User: The target is a TlpA family protein disulfide reductase from Carboxylicivirga: MLAQEVENITISQLKERVAAGADTLYVINFWATWCHPCVEELPIFESDEVQQLGSNLKVLLVSLDFKSQKEKQLLPFLSKRQIKPEVVLLDERNPNEWIDKIDATWSGAIPATVVYHQKKKAFHEGEMDVPSLLELISNVQ

The starting nanobody, numbered sequentially along its chain, is: EVQLVESGGGLVQAGESLRLSCAASGSISKIVYMGWYRQPPGKQREGVAAIYSNGIINYAESVKGRFAISKANAKNTVYLQMNSLRPEDTAVYYCKVVSKKGEYWGQGTQVTVSS

In silico complex, binder last:
């Protein structure tokens, strides 16, 4: 079984990807393997109702696990849980410098989810379920 | 609590139409999604059509142009108009409703399309 490849990504690179994606509905979730509520909510991003939003949907799971733990913790976790959405590892050194670039109201606590569509943005800090995720998405459509 | 009542299934010949309905009853919280799924014989359940609270509608590629989803807002009812039916549309069809308080499935209704 081939291990999932996980790209390291900066916030600037993340924002460039969103900007390049014109009509794409981005659902971006900040999480870590050590964050119990993050892990419990992960299935909502693969829910049928969310996936039925169409081919222009992109779910991106942004891990805050340490880079040094990618091979021994993150990659085995993704394989054991059969995580299907794309996962990237955040490559930022100082949280105080990048958290506000996502949303000025964000305390930095995870889980947190931001959605982007056609220059609209909506942000939520904390656990979600499928109904609340669908409502967050509706704010950018 | 929400209960789903499905109706409209049956046996038809290829080229014919059926209209499925699914009424959500009980004390209703805000509904954010209503949709139809189907499970063909020996296959996994697959999404067919969805309507979201903001009015967005999506269809599976195999049914676009033939099926139409709609809702009656006052009755918390979702419909699936199925035109130009084909043998490959044979399946048990399920209604699903997602509300702020939970996810609910109907019991399923059989649609059989003979050639």
């Amino acid at each position: 079984m081939l291990a999932q490849e996980v790209e390291n990504i900066t916030i600037s690179q993340l924002k460039e990807r969103v900007a390049a994606g014109a009509d794409t509905l981005y659902v971006i979730n900040f999480w870590a393997t050590w964050c119990h509520p993050c892990v419990e909510e992960l299935p909502i991003f693969e829910s049928d109702e969310v996936q039925q939003l169409g081919s222009n949907l992109k779910v991106l799971l942004v891990s805050l696990d340490f880079k040094s733990q990618k091979e021994k913790q993150l990659l085995p976790f993704l394989s054991k849980r059969q995580i299907k959405p794309e996962v990237v590892l955040l490559d930022e050194r100082n949280p105080n410098e990048w958290i506000d670039k996502i949303d000025a109201t964000w305390s930095g606590a995870i889980p947190a989810t931001v959605v982007y569509h056609q220059k609209k943005k909506a942000f939520h800090e904390g656990e979600m379920d499928v109904p609340s995720l669908l409502e967050l998405i509706s704010n950018v459509q | 609590e929400v209960q789903l009542v499905e109706s409209g299934g049956g046996l038809v010949q290829a080229g014919e139409s059926l209209r499925l309905s699914c009424a959500a009853s009980g004390s209703i919280s805000k509904i954010v999604y209503m949709g139809w799924y189907r499970q063909p014989p020996g296959k996994q359940r697959e999404g067919v059509a969805a309507i979201y609270s903001n009015g967005i509608i999506n269809y599976a590629e195999s049914v676009k142009g033939r099926f139409a989803i709609s809702k009656a807002n006052a009755k918390n009812t979702v419909y699936l108009q199925m035109n130009s039916l084909r043998p490959e549309d044979t399946a048990v069809y399920y209604c699903k409703v997602v509300s702020k308080k939970g996810e609910y499935w109907g019991q399923g209704t059989q649609v059989t399309v003979s050639s």

Expert: Every structure and change in binding here comes from a computational model, with nothing measured.

User: The first round edits the binder with Y33W, I56T, K96N and S99T. What happens?

Expert: Y33 rests against target E49 and hydrogen-bonds to target Q52, while K96 forms a salt bridge with target E49. I56 and S99 only graze target Q141 and P131, respectively. The variant is predicted to bind far worse, so the start remains the working design. No reliable pose emerges; losing the salt bridge may contribute.

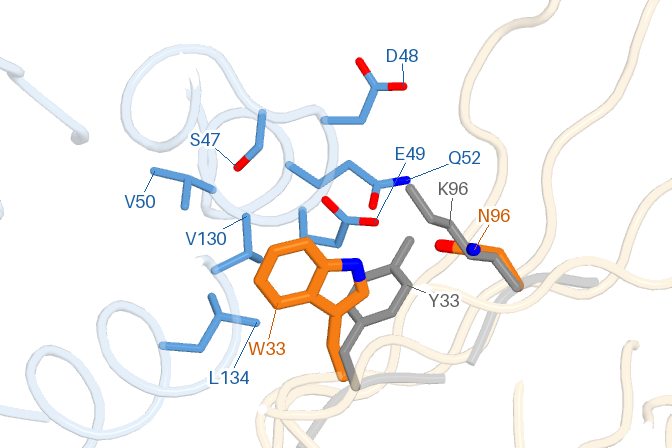
Y33W and K96N are overlaid on the earlier pose near target E49 and Q52, with old side chains gray, new ones orange and target residues blue. Only one of the repeated predictions is pictured each time, with dashes for its possible hydrogen bonds; only those that persist from model to model count as bonds in the text.

User: What about Y33L with N54R?

Expert: Y33 contacts target E49 and Q52; N54, in CDR2, touches target S138 and hydrogen-bonds to target Q141. Predicted affinity decreases sharply. The binder's placement is uncertain, but leucine cannot supply tyrosine's hydrogen bond, which could be part of the cost.

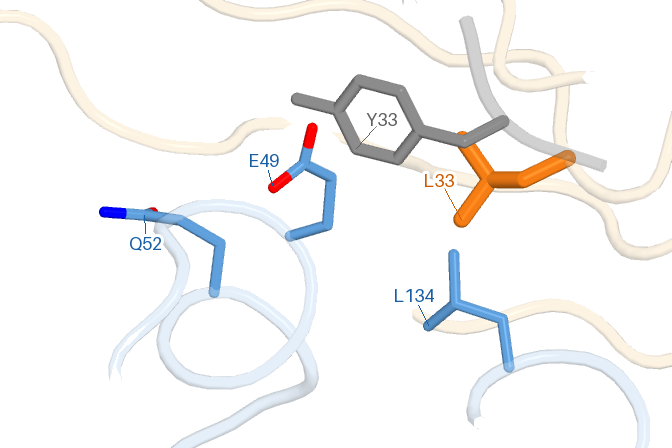
Y33L is shown with target E49, Q52 and L134.

User: And Y52Q with K96F?

Expert: Y52 hydrogen-bonds to the target backbone at E49 and L53 and lies against target L53 and L134. K96 pairs with target E49. The calculation disfavors these edits. There is no dependable structure, though giving up both the ring at 52 and the charge at 96 is a plausible cause.

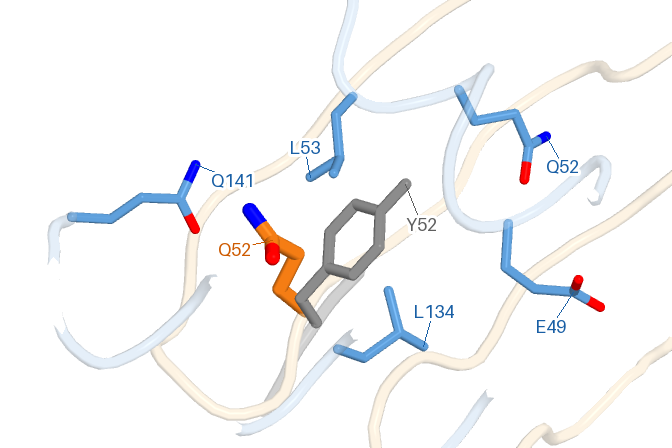
Y52Q is overlaid on the earlier pose beside target E49, L53 and L134.

User: How do A50K and S99E fare?

Expert: A50, in CDR2, sits against target Q52, and S99, in CDR3, skims target P131. The modelled interface deteriorates greatly, with no settled pose. Lysine may crowd the space alanine fits, or glutamate may be repelled by this acidic surface.

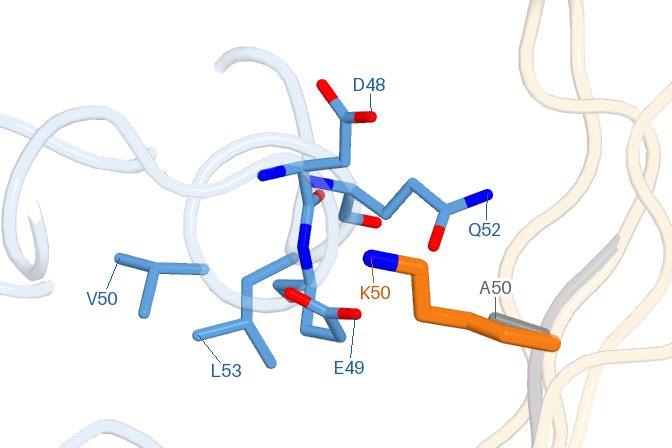
A50K is overlaid on the earlier pose near target D48, E49 and Q52.

User: What do V32F and S99A do?

Expert: V32, in CDR1, touches target P131, L134 and E135, while S99 hardly reaches target P131. The pair is predicted to improve binding and enters the working design. F32 lies against target L134 and E135, and A99 stays marginal. Nearby contacts shift: binder Y52 gains target Q52 and binder V98 gains target L134, while binder N54 leaves target S138. The ring probably covers the helix better, although the two edits are not separated.

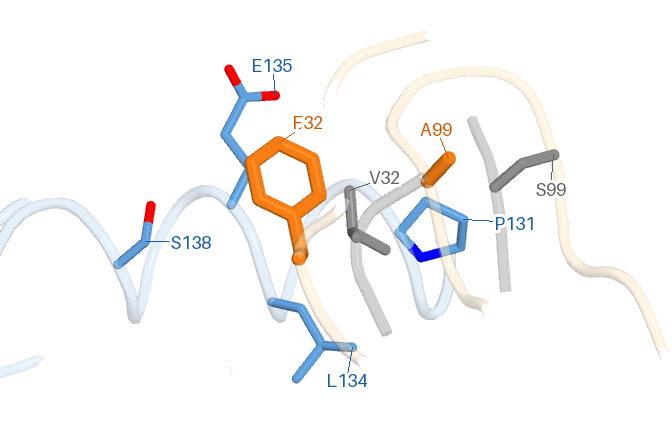
V32F and S99A are shown with target P131, L134 and E135.

User: What follows from F32K, Y52F, K96V and V98I together?

Expert: F32 covers target L134 and E135, Y52 bonds to the target backbone, K96 pairs with target E49, and V98 touches target E49, P131 and L134. This round is strongly disfavored by the calculation and yields no trustworthy pose. Removing the tyrosine hydroxyl or the salt bridge could matter, but no single edit can be blamed.

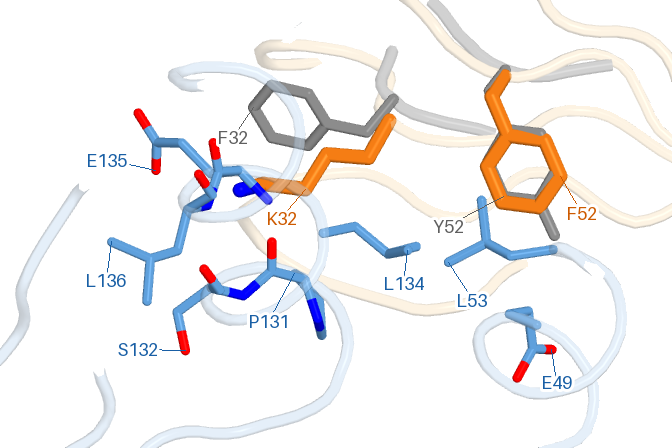
Y52F and F32K are overlaid on the earlier pose near target E49, L53, L134 and E135.

User: How about F32V with K96R?

Expert: F32 leans on target L134 and E135, and K96 on target E49. Predicted affinity decreases steeply, and the binder cannot be placed with confidence. Since the starting design accommodates valine at 32, arginine may be a poor substitute for K96 despite keeping its charge.

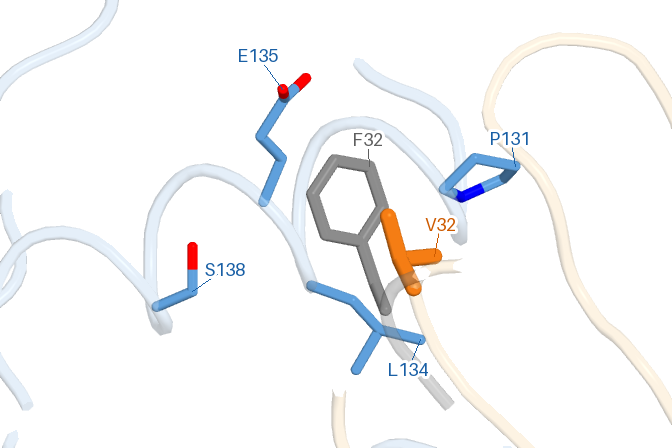
F32V is shown beside target P131, L134 and E135.

User: What does I56K do alone?

Expert: I56, in CDR2, only brushes target Q141. The variant is predicted to bind far better and becomes the working design. K56 lies against target L53 and hydrogen-bonds to its backbone, while binder V98 loses contact with target E49. Lysine's reach and donor group likely turn a nearly idle position into a useful one, and its charge may suit the acidic site.

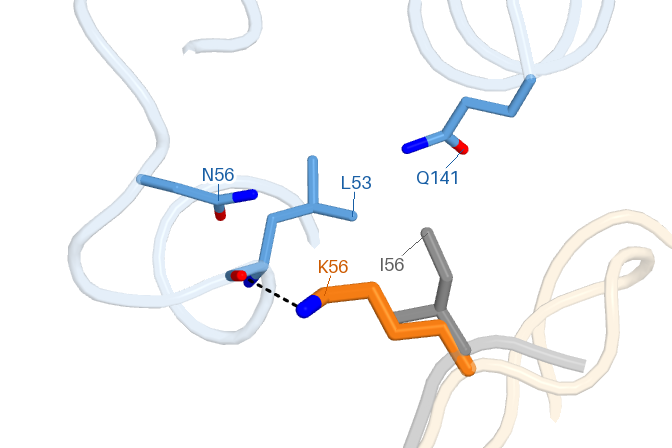
I56K is shown with target L53, N56 and Q141.

User: And the combination S53I, N54S, G55D and K101R?

Expert: S53 grazes target S138, N54 rests on target Q141, and G55 and K101 have no consistent target contact. The calculation favors the set, so all four join the working design. I53 and S54 only skim those same partners, and D55 and R101 make no lasting contact. The contacts do not explain this gain.

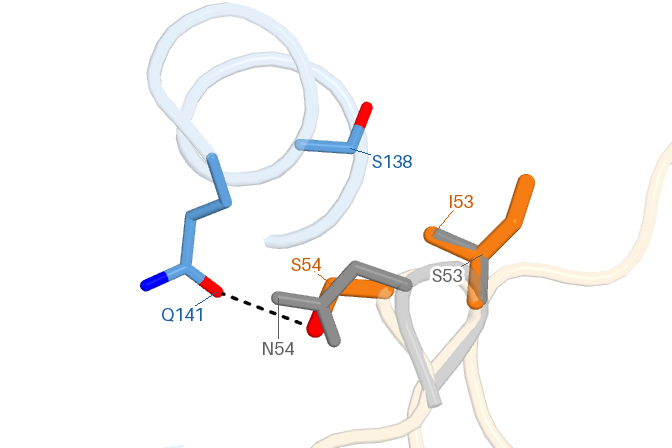
N54S and S53I are shown near target S138 and Q141.

User: What happens with Y33V and N58T?

Expert: Y33 now touches target E49, Q52 and L134, with a hydrogen bond to that glutamine, whose backbone also bonds to binder N58. The edits are predicted to impair binding severely. V33 retains only target E49, T58 scarcely reaches target Q52, and binder Y52 loses its bond to target L53. The shorter side chains probably undo the hydrogen-bond network here.

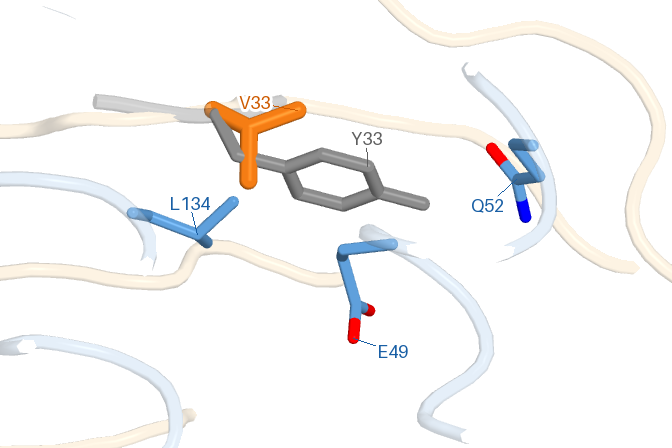
Y33V is shown with target E49, Q52 and L134.

User: How do Y33F, Y52V, K100R and G102D compare?

Expert: Y33 hydrogen-bonds to target Q52, and Y52 to the target backbone. In CDR3, K100 forms a salt bridge with target E135 and G102 brushes target P131. The modelled interface deteriorates markedly. F33 touches only target E49, and V52 loses the backbone bonds and target L134. R100 keeps the salt bridge and D102 remains peripheral, so the tyrosine edits are the likelier cause.

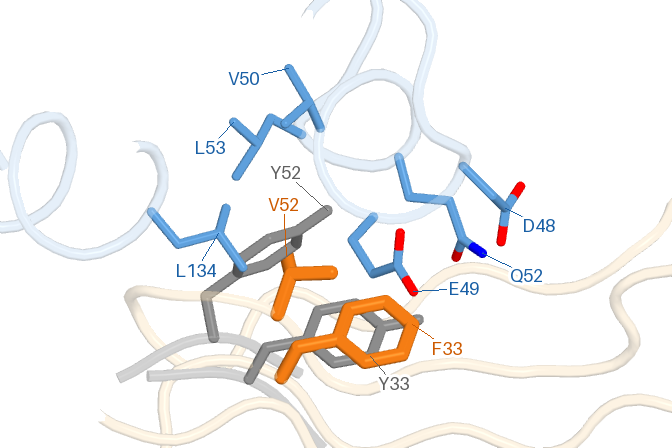
Y52V and Y33F are shown near target E49, Q52, L53 and L134.

User: What about F32S with K56T?

Expert: F32 contacts target L134 and E135, and K56 lies along target L53. This variant is predicted to bind much worse. S32 touches target P131 and L134, T56 trades target L53 for a hydrogen bond to target Q141, and binder Y37 loses its contacts with target D48 and E49. New polar contacts apparently cannot repay the lost packing.

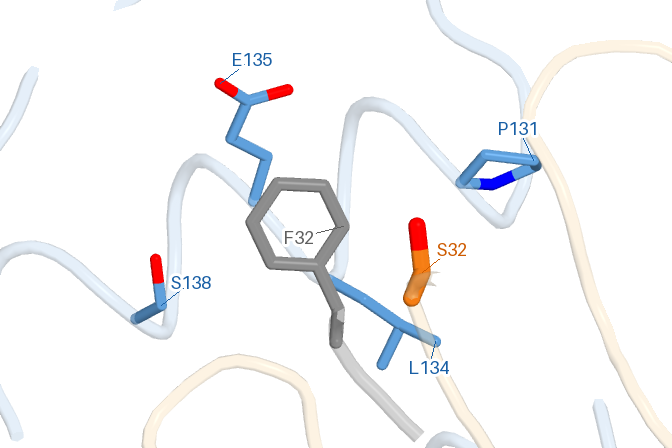
F32S is shown beside target P131, L134 and E135.

User: And K56R by itself?

Expert: K56 rests against target L53. Predicted affinity is essentially unchanged, and the working design keeps lysine. R56 touches the same leucine and hydrogen-bonds to its backbone, suggesting that either long, positive side chain serves.

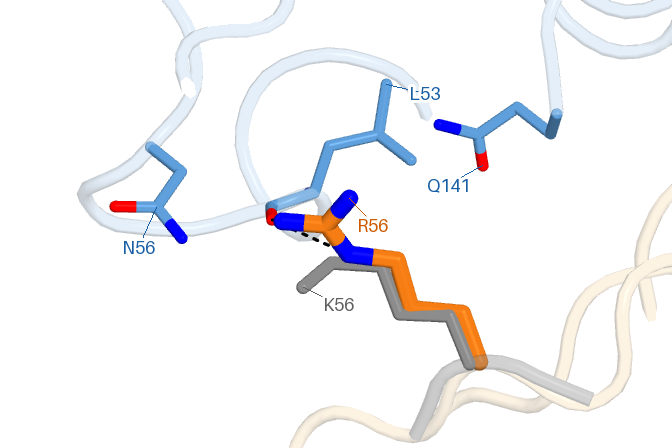
K56R is shown with target L53, N56 and Q141.

User: What do I53T and E103D do?

Expert: I53 skims target S138. E103, in CDR3, lies against target V130 and P131, close to the like charge of target E49. The calculation strongly disfavors the pair. Neither new residue keeps a steady contact, and binder V98 loses target V130. Glutamate's extra length may provide packing that matters despite the nearby repulsion.

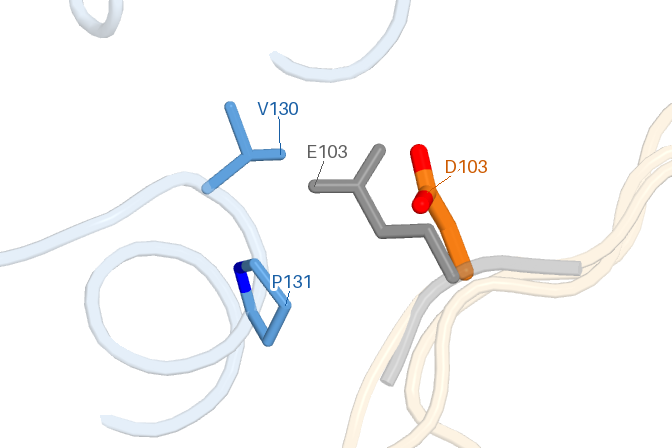
E103D is shown near target V130 and P131.

User: How does F32P fare?

Expert: F32 sits on target L134 and E135. Predicted affinity decreases greatly. P32 contacts target P131 and L134, while binder Y37 loses its hold on target D48 and E49, and binder K96 no longer nestles against that glutamate. This single edit supports a role for the large ring, though proline may also distort CDR1.

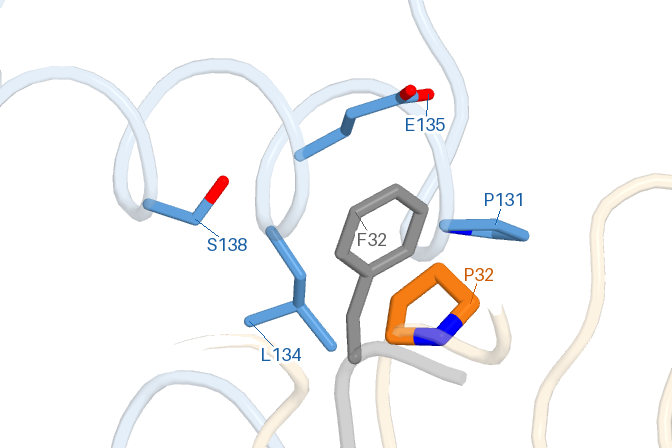
F32P is shown with target P131, L134 and E135.

User: What happens with Y52W and N58T?

Expert: Y52 bonds to the target backbone at E49 and L53, and N58 does so at target Q52. The pair is predicted to impair binding and is not kept. W52 still touches target L53 and L134, but neither new residue makes those bonds. Aromatic bulk seems to replace only part of what is lost.

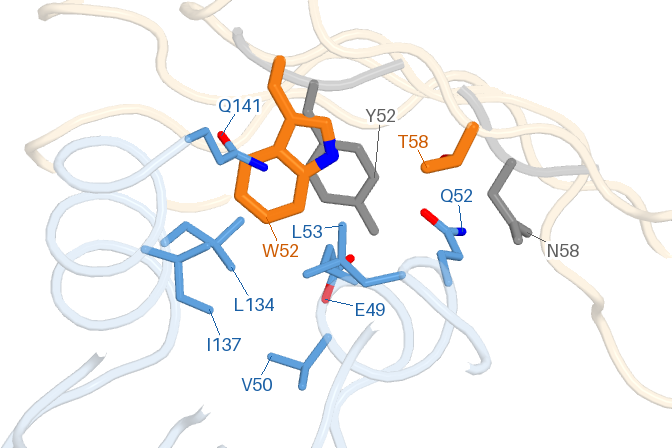
Y52W and N58T are shown near target E49, Q52, L53 and L134.

User: Which design is best overall?

Expert: It carries V32F, S53I, N54S, G55D, I56K, S99A and K101R, has a confidently modelled interface, and is predicted to bind far better than the start: EVQLVESGGGLVQAGESLRLSCAASGSISKIFYMGWYRQPPGKQREGVAAIYISDKINYAESVKGRFAISKANAKNTVYLQMNSLRPEDTAVYYCKVVAKRGEYWGQGTQVTVSS

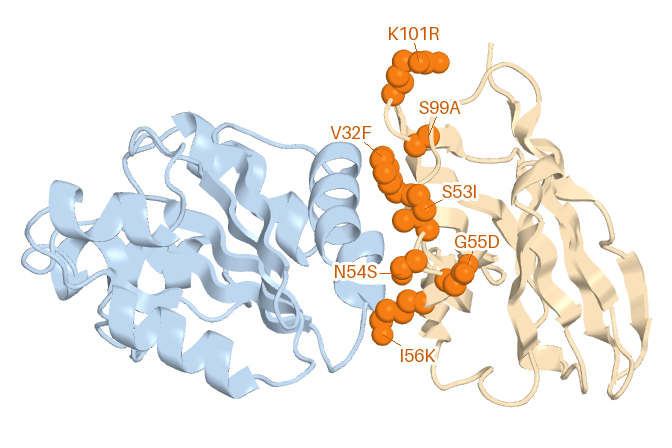
The whole final complex shows the target pale blue, the binder pale orange and side chains that differ from the start as orange spheres.

User: What does this target want from a binder?

Expert: The predictions favor covering the target's exposed hydrophobic residues while bonding to its backbone and acidic side chains. On the binder, that means phenylalanine at 32 against target L134 and E135, and tyrosines at 33 and 52 that combine packing with hydrogen bonds around target E49, Q52 and L53, supported by binder Y37 and N58. The clearest single gain is a long, positive side chain at 56 reaching target L53.

The favored design also keeps A50 small, pairs K96 and K100 with target E49 and E135, and sets V98 and E103 against target V130 and P131. The predictions argue against proline or small residues at 32, replacing Y33, Y52 or K96, putting lysine at 50, and shortening 58 or 103, although most of those warnings rest on combined edits.